User: What chemical problem does this site pose? The target is a YCII-related domain-containing protein from Alphaproteobacteria, and the binder is a nanobody.

Target sequence: MTRWAVVFEDTPGMLVHRRKFGGEHIAYLEKNSDKILVGGGLRPVPDAPFVGGLWIVEAETYDEVVQLVLEDPYFCPDHRRFKIFFWGKAIDKEVTI

Starting nanobody: QVQLQESGGGLVQPGGSLRLSCAASGRLSDYYATSWFRQAPGKEREFVAVALWISGRTFYADSVQGRFTVSRDDAKNTVYLQMNSLKPEDTAVYYCAINEAEPGRTSETYWGQGTQVTVSS

A model of the two together, with the target as the first chain:
């Protein structure tokens, strides 16, 4: 099983989409929490609007990760783009976030 | 860059059907997904349906679930949107799109020019 990082980069227009689909998005993350192990929004400073997001995903293939992104209610090609990287913990220490 | 061309739009009465086609200049199987979006006047473009190439799975917006079906014909390099039981709220310009995503690169979406669907009595 391989681990992946997904980095989302949003334009300001994504804020409208986030408000519209926020509930569905949270439900989607909960439904897929066995694969999308950690998900959260990115801000440049604590009180700023969101500018993107970050997922840590466990999936067998890159294609499965793309599929998880495309199925997300937040998928919004006019306002959100993404990059996917292979990812691994540098140390073996267990963490709870 | 791949070029996409939608066709099959038109005027139809409520309860009617239309089939939209999306033809591509490049191989559709080289991309992760082919999607349909629509845009009504004064609104943002919204998701309608997607066909995922690797898994073969399809997904639909709640508003069209059970009425619309997406399919593909690899030999013709074409994706279809079958729209049944059409309602006035389905009136929009319909766009097909393909999604390109490679490891470590920013995702890209390529859009067709759109085809008008009008549902009116």
């Amino acid at each position: 099983m391989t681990r992946w990082a997904v980095v989302f980069e949003d334009t300001p227009g994504m804020l409208v989409h986030r408000r519209k689909f926020g509930g569905e998005h949270i439900a989607y993350l909960e439904k897929n929490s066995d694969k999308i192990l950690v998900g959260g929004g990115l801000r440049p400073v604590p009180d700023a609007p969101f500018v993107g997001g970050l997922w840590i995903v466990e999936a067998e293939t890159y294609d499965e990760v793309v599929q998880l992104v495309l199925e997300d209610p937040y998928f919004c090609p006019d306002h959100r783009r993404f990059k996917i990287f292979f990812w691994g913990k540098a140390i073996d220490k267990e963490v709870t976030i | 860059q791949v070029q996409l061309q939608e066709s099959g739009g038109g005027l139809v009465q409520p309860g009617g059907s239309l089939r939209l086609s999306c033809a591509a200049s490049g191989r559709l199987s080289d991309y992760y997904a082919t999607s349909w979006f629509r845009q009504a006047p004064g609104k943002e473009r919204e998701f309608v349906a997607v066909a995922l190439w690797i898994s073969g799975r399809t997904f639909y917006a709640d508003s069209v679930q059970g009425r619309f079906t997406v399919s593909r014909d690899d030999a013709k390099n074409t994706v279809y949107l079958q729209m049944n039981s059409l309602k006035p709220e389905d009136t929009a310009v319909y766009y097909c799109a393909i999604n390109e995503a490679e490891p470590g690169r920013t995702s890209e979406t390529y859009w067709g020019q759109g085809t008008q669907v009008t549902v009116s009595s």

Expert: The nanobody must fit a helical face mixing acidic and greasy side chains, a strand offering backbone hydrogen bonds, and a loop between them. Every structure and outcome here is computed by a model, not measured. Numbering is sequential along each chain, not an antibody scheme. Mutations are always in the nanobody, and the parent is the best design so far.

User: What happens with Y to F at position 32 and T to W at 109?

Expert: Y32, in CDR1, lies against target Y62, D63 and V66, hydrogen bonding to D63. T109, in CDR3, rests on target P77. Computed binding drops sharply. No reliable pose emerges, so neither mutation can be singled out.

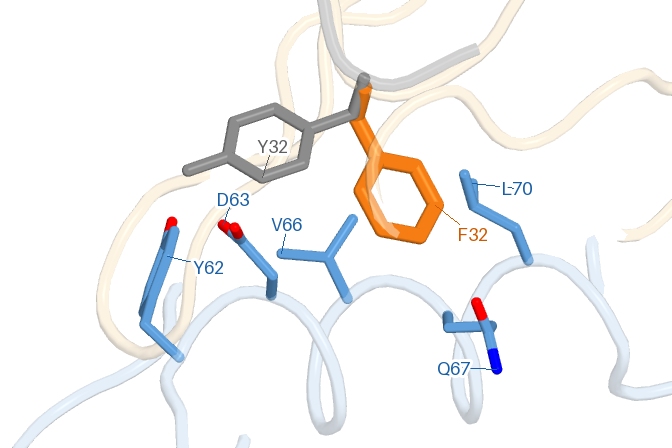
Y32F overlaid on the parent's pose near Y62, D63 and V66, with the old side chain gray, the new orange and target residues blue. These views use one predicted model apiece and draw its polar contacts as dashes; the text goes by what most predictions agree on, which may be fewer bonds.

User: And R to E at 57 with G to R at 104?

Expert: R57, in CDR2, forms a salt bridge with target E71, while G104, in CDR3, pairs backbones with target I84. The predicted loss is large, and the pose is uncertain. Facing acid with acid and crowding the strand are both plausible causes.

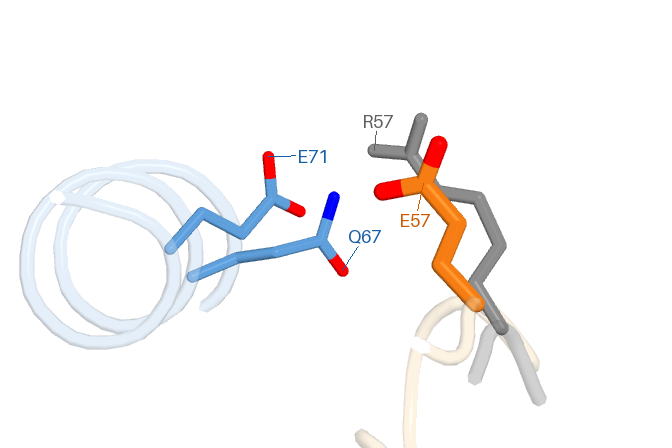
R57E overlaid on the parent's pose near target Q67 and E71.

User: What about Y to F at 32 with S to N at 107?

Expert: Y32 sits on the helix, and S107, in CDR3, hydrogen bonds to target R81 and the backbone of F82. This design ranks worse. The model cannot place it confidently, though asparagine may fit the strand less neatly.

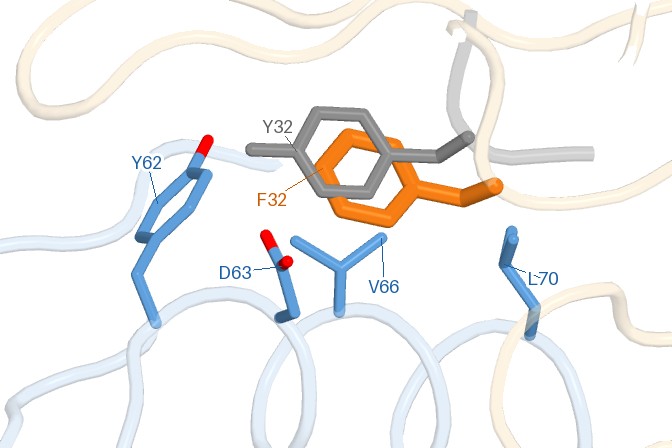
Y32F beside target Y62, D63, V66 and L70.

User: R to K at 105?

Expert: R105, in CDR3, only grazes target F82 and K83. Computed binding is essentially unchanged, and the parent stays. Lysine is equally peripheral and keeps the charge, which probably explains it.

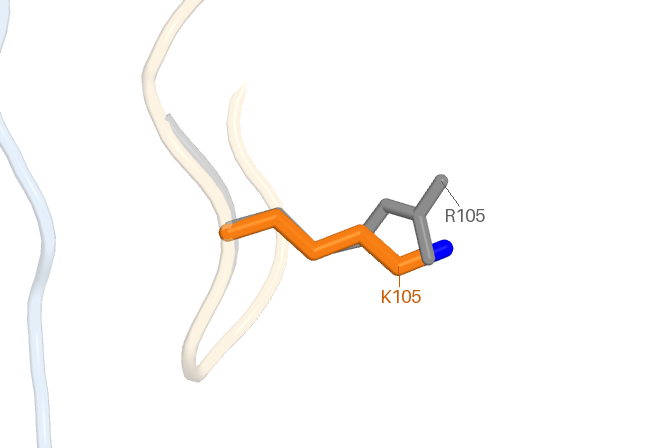
R105K, with no target residue close enough to draw.

User: How about L to Y at 52 with R to E at 105?

Expert: L52, in CDR2, contacts target Q67, L70 and E71, while R105 is marginal. The predicted effect is positive, making this the new parent. Y52 still covers L70 and E71 and adds a hydrogen bond to L70's backbone, while E105 stays marginal. Tyrosine may suit this partly polar patch, but the charge reversal could also contribute.

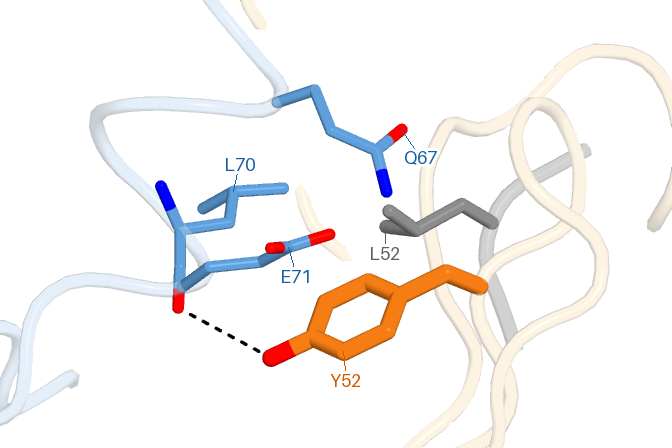
L52Y beside target Q67, L70 and E71.

User: S to K at 107?

Expert: S107 nestles against target F82, bonding to its backbone through both main chain and hydroxyl. Computed binding goes down steeply. No dependable pose remains, suggesting that a long side chain cannot replace the small serine.

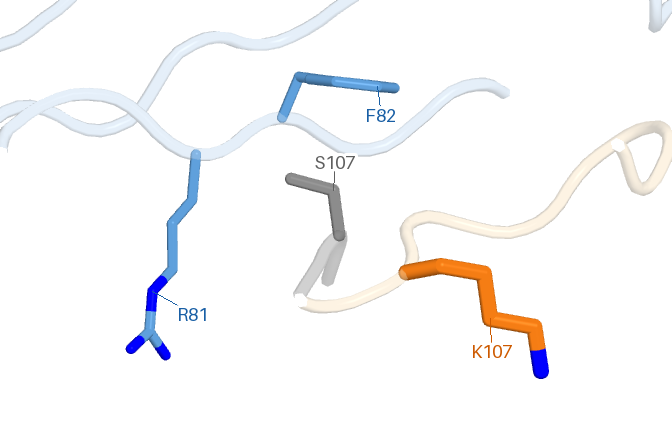
S107K overlaid on the parent's pose near target R81 and F82.

User: Y back to L at 52, with R to T at 57?

Expert: Y52 bonds to target L70's backbone, and R57 pairs with E71. The design ranks far worse. L52 touches Q67 and L70, while T57 merely brushes Q67. The missing salt bridge is a likely cause, though it is not isolated.

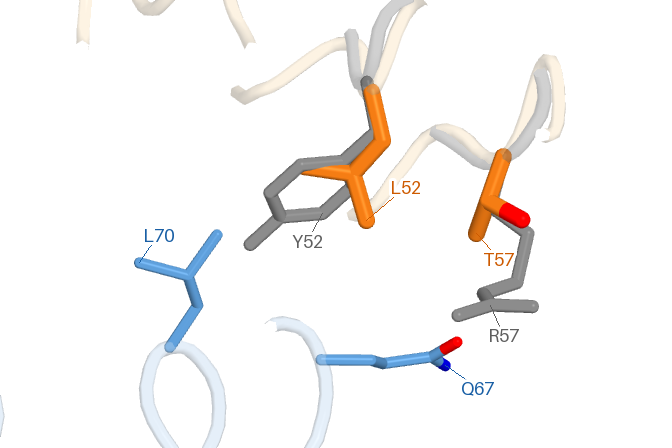
Y52L and R57T near target Q67 and L70, with the parent overlaid on the new pose.

User: P to L at 103 with S to E at 107?

Expert: P103, in CDR3, leans on target Y62, and S107 holds F82. The predicted effect is strongly negative. The pose is unresolved, but replacing serine could be enough, judging by the lysine result.

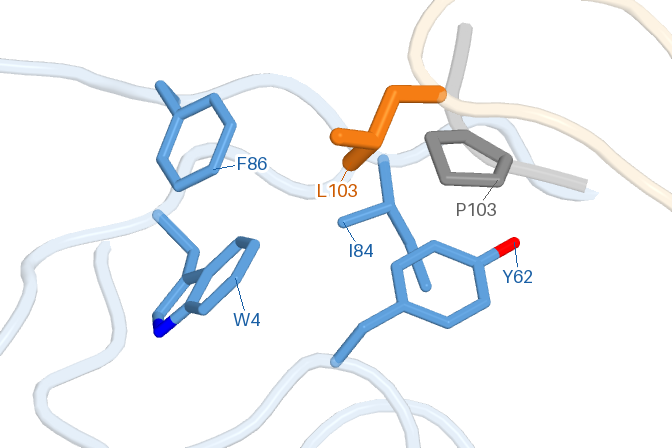
P103L beside target W4, Y62, I84 and F86.

User: Y to P at 32 with S to D at 55?

Expert: Y32 now touches target D63, V66 and L70, bonding to D63. S55, in CDR2, skims Q67 and E71. Computed binding goes up, and both mutations carry forward. P32 keeps only V66, while D55 hydrogen bonds to Q67. Nanobody R57 also bonds to Q67, and Y52 switches its bond to E71. This polar network may explain the gain, or proline may steady CDR1.

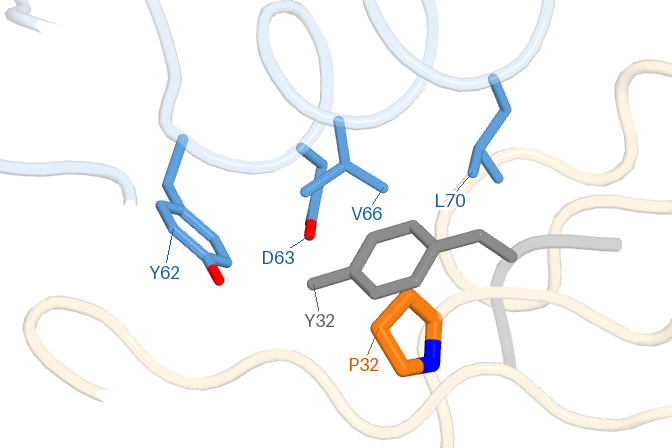
Y32P beside target Y62, D63, V66 and L70.

User: N to D at 99 with P to M at 103?

Expert: N99, in CDR3, lightly touches target L70 and F75, and P103 meets Y62. There is a large predicted loss. D99 contacts L70, and M103 spreads across W4, Y62, I84, F85 and F86, but the Y52–E71 and R57–Q67 bonds vanish. A charge beside leucine, or a loop loosened without proline, may outweigh the extra packing.

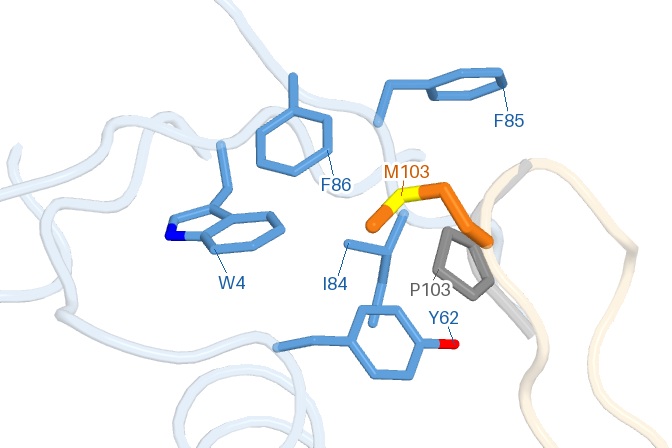
P103M beside target W4, Y62, I84, F85 and F86.

User: P to A at 103 with E to R at 108?

Expert: P103 rests on target Y62, and E108, in CDR3, forms a salt bridge with target R81. This ranks much worse. A103 makes a backbone hydrogen bond to Y62, while R108 finds no stable partner. Losing the charge pair or proline's rigidity could be responsible.

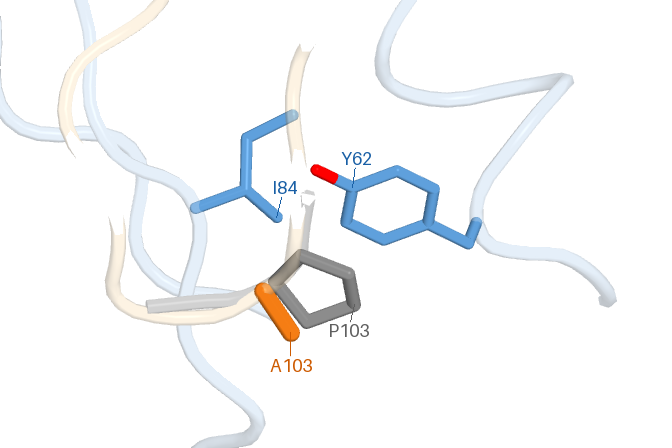
P103A beside target Y62 and I84.

User: Y to L at 52 with N to L at 99?

Expert: Y52 contacts target Q67 and bonds to E71, while N99 hardly reaches L70 and F75. The predicted effect is neutral, so the parent stands. L52 contacts Q67 and L70, and L99 contacts L70 and F82. New hydrophobic packing may offset lost hydrogen bonds.

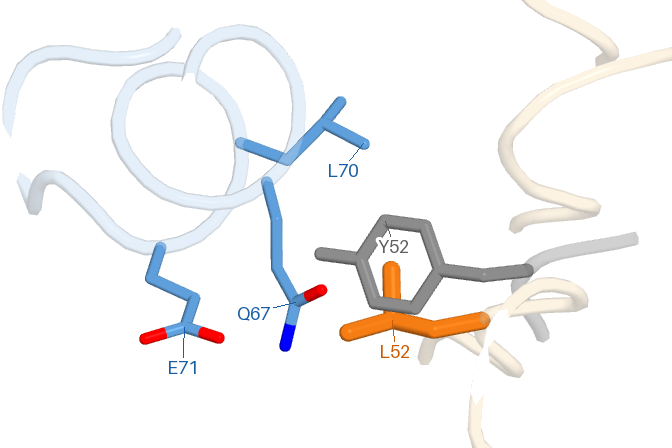
Y52L beside target Q67, L70 and E71.

User: D to N at 55 with P to M at 103?

Expert: D55 bonds to target Q67, and P103 touches Y62. Computed binding falls a long way. N55 keeps the bond and M103 again reaches a broad hydrophobic patch, so the contacts do not explain the result.

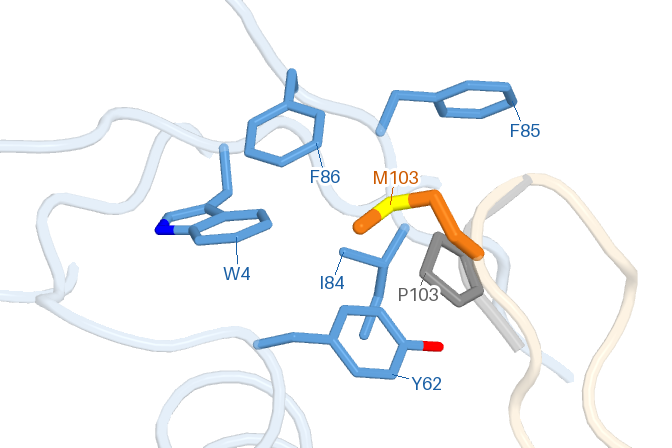
P103M near target W4, Y62, I84, F85 and F86.

User: G to L at 104?

Expert: G104 makes the backbone hydrogen bond with target I84. The predicted loss is severe, with no trustworthy pose. The loop probably needs glycine's small size or unusual backbone angles to meet the strand.

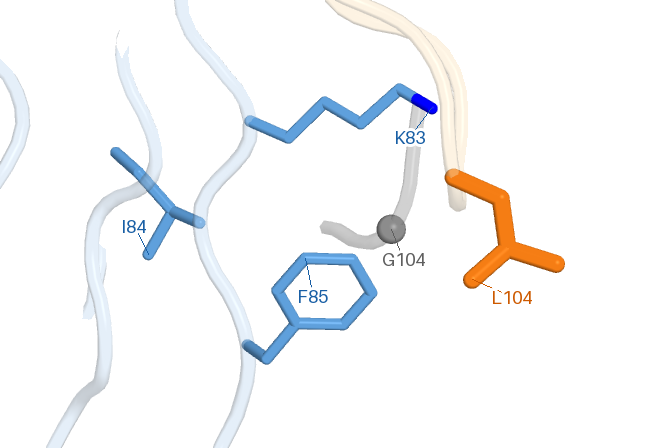
G104L overlaid on the parent's pose near target K83, I84 and F85.

User: A to Y at 33?

Expert: A33, in CDR1, scarcely reaches target L70. The design ranks better and becomes the parent. Y33 covers V66 and L70 and hydrogen bonds to D63, much as Y32 once did. Its ring likely suits the greasy helix surface, with the hydroxyl meeting the neighboring acid.

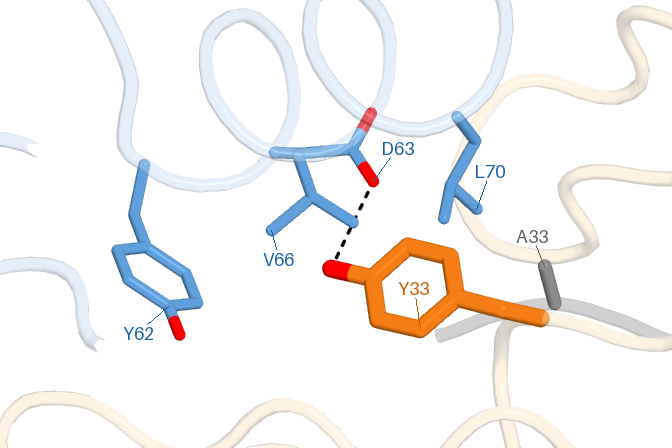
A33Y beside target Y62, D63, V66 and L70.

User: A to L at 101 with S to H at 107?

Expert: A101, in CDR3, sits against target V66 and F82, with a backbone bond to Y62. S107 grips F82. The predicted effect is heavily negative. L101 touches Y62 and V66 but loses that bond and F82. H107 keeps the backbone pairing without serine's side-chain bond, and the Y33–D63 bond disappears. Both positions may lack room.

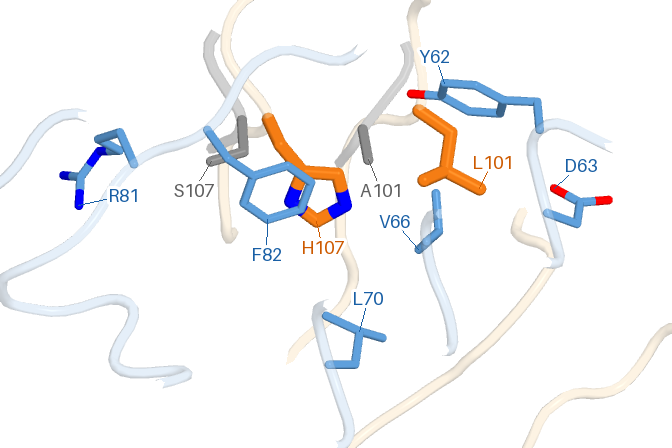
A101L and S107H near target Y62, V66, R81 and F82.

User: Y to E at 33 with D to S at 55?

Expert: Y33 spans target D63, V66 and L70. D55 bonds to Q67 and lies near the like-charged D63. Computed binding goes down substantially. E33 retains only L70, S55 makes glancing contact, and the Y52–E71 and R57–Q67 bonds are lost. Losing the ring and weakening the polar network may both matter.

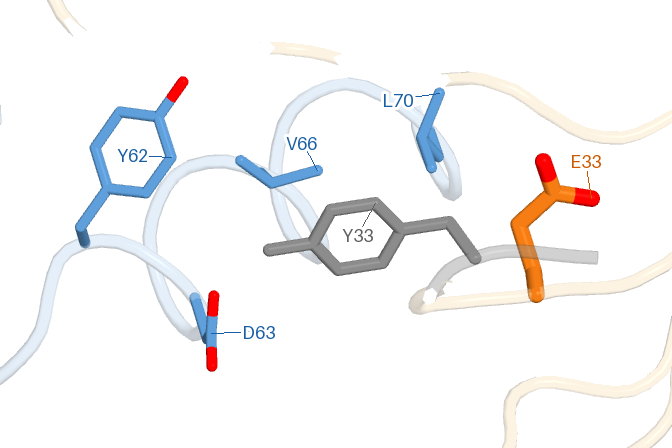
Y33E beside target Y62, D63, V66 and L70.

User: D to N at 55 alone?

Expert: D55 bonds to target Q67, close to acidic D63. The result is a large predicted loss. N55 hardly touches Q67, and Y52 loses its packing on E71. The carboxylate seems to help organize CDR2 despite the nearby acid, though the mechanism is unclear, since asparagine keeps the Q67 bond in the design with M103.

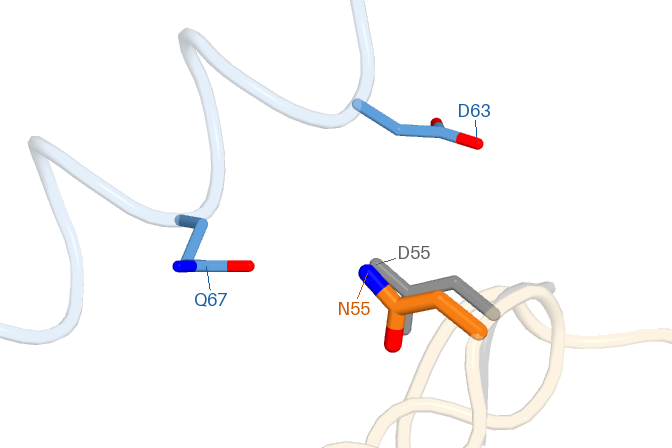
D55N beside target D63 and Q67.

User: Which design is best overall, and what does this target want?

Expert: The best carries Y32P, A33Y, L52Y, S55D and R105E. It ranks far better than the start, with a confidently predicted interface.

Final sequence: QVQLQESGGGLVQPGGSLRLSCAASGRLSDYPYTSWFRQAPGKEREFVAVAYWIDGRTFYADSVQGRFTVSRDDAKNTVYLQMNSLKPEDTAVYYCAINEAEPGETSETYWGQGTQVTVSS

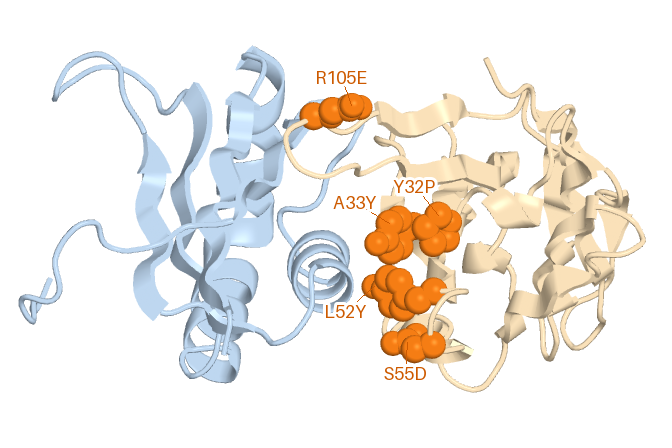
The final complex, with the target pale blue, the nanobody pale orange and side chains that differ from the start as orange spheres.

On the helix, the predictions favor tyrosine at 33 over target D63, V66 and L70, aspartate at 55 for Q67, and arginine at 57 for E71. Position 52 takes tyrosine, or leucine when paired with L99. Nanobody framework residues F37, E44, R45 and W111 meet the target loop from F75 to H79, though none is varied here.

Along the strand, the predictions favor glycine at 104 and serine at 107, pairing with target I84 and F82. They also support keeping A101, P103 and E108, although these change only alongside other mutations. Avoid bulk at 104 and 107, asparagine at 55 and removal of the positive charge at 57, and do not assume that more hydrophobic contact means better predicted binding.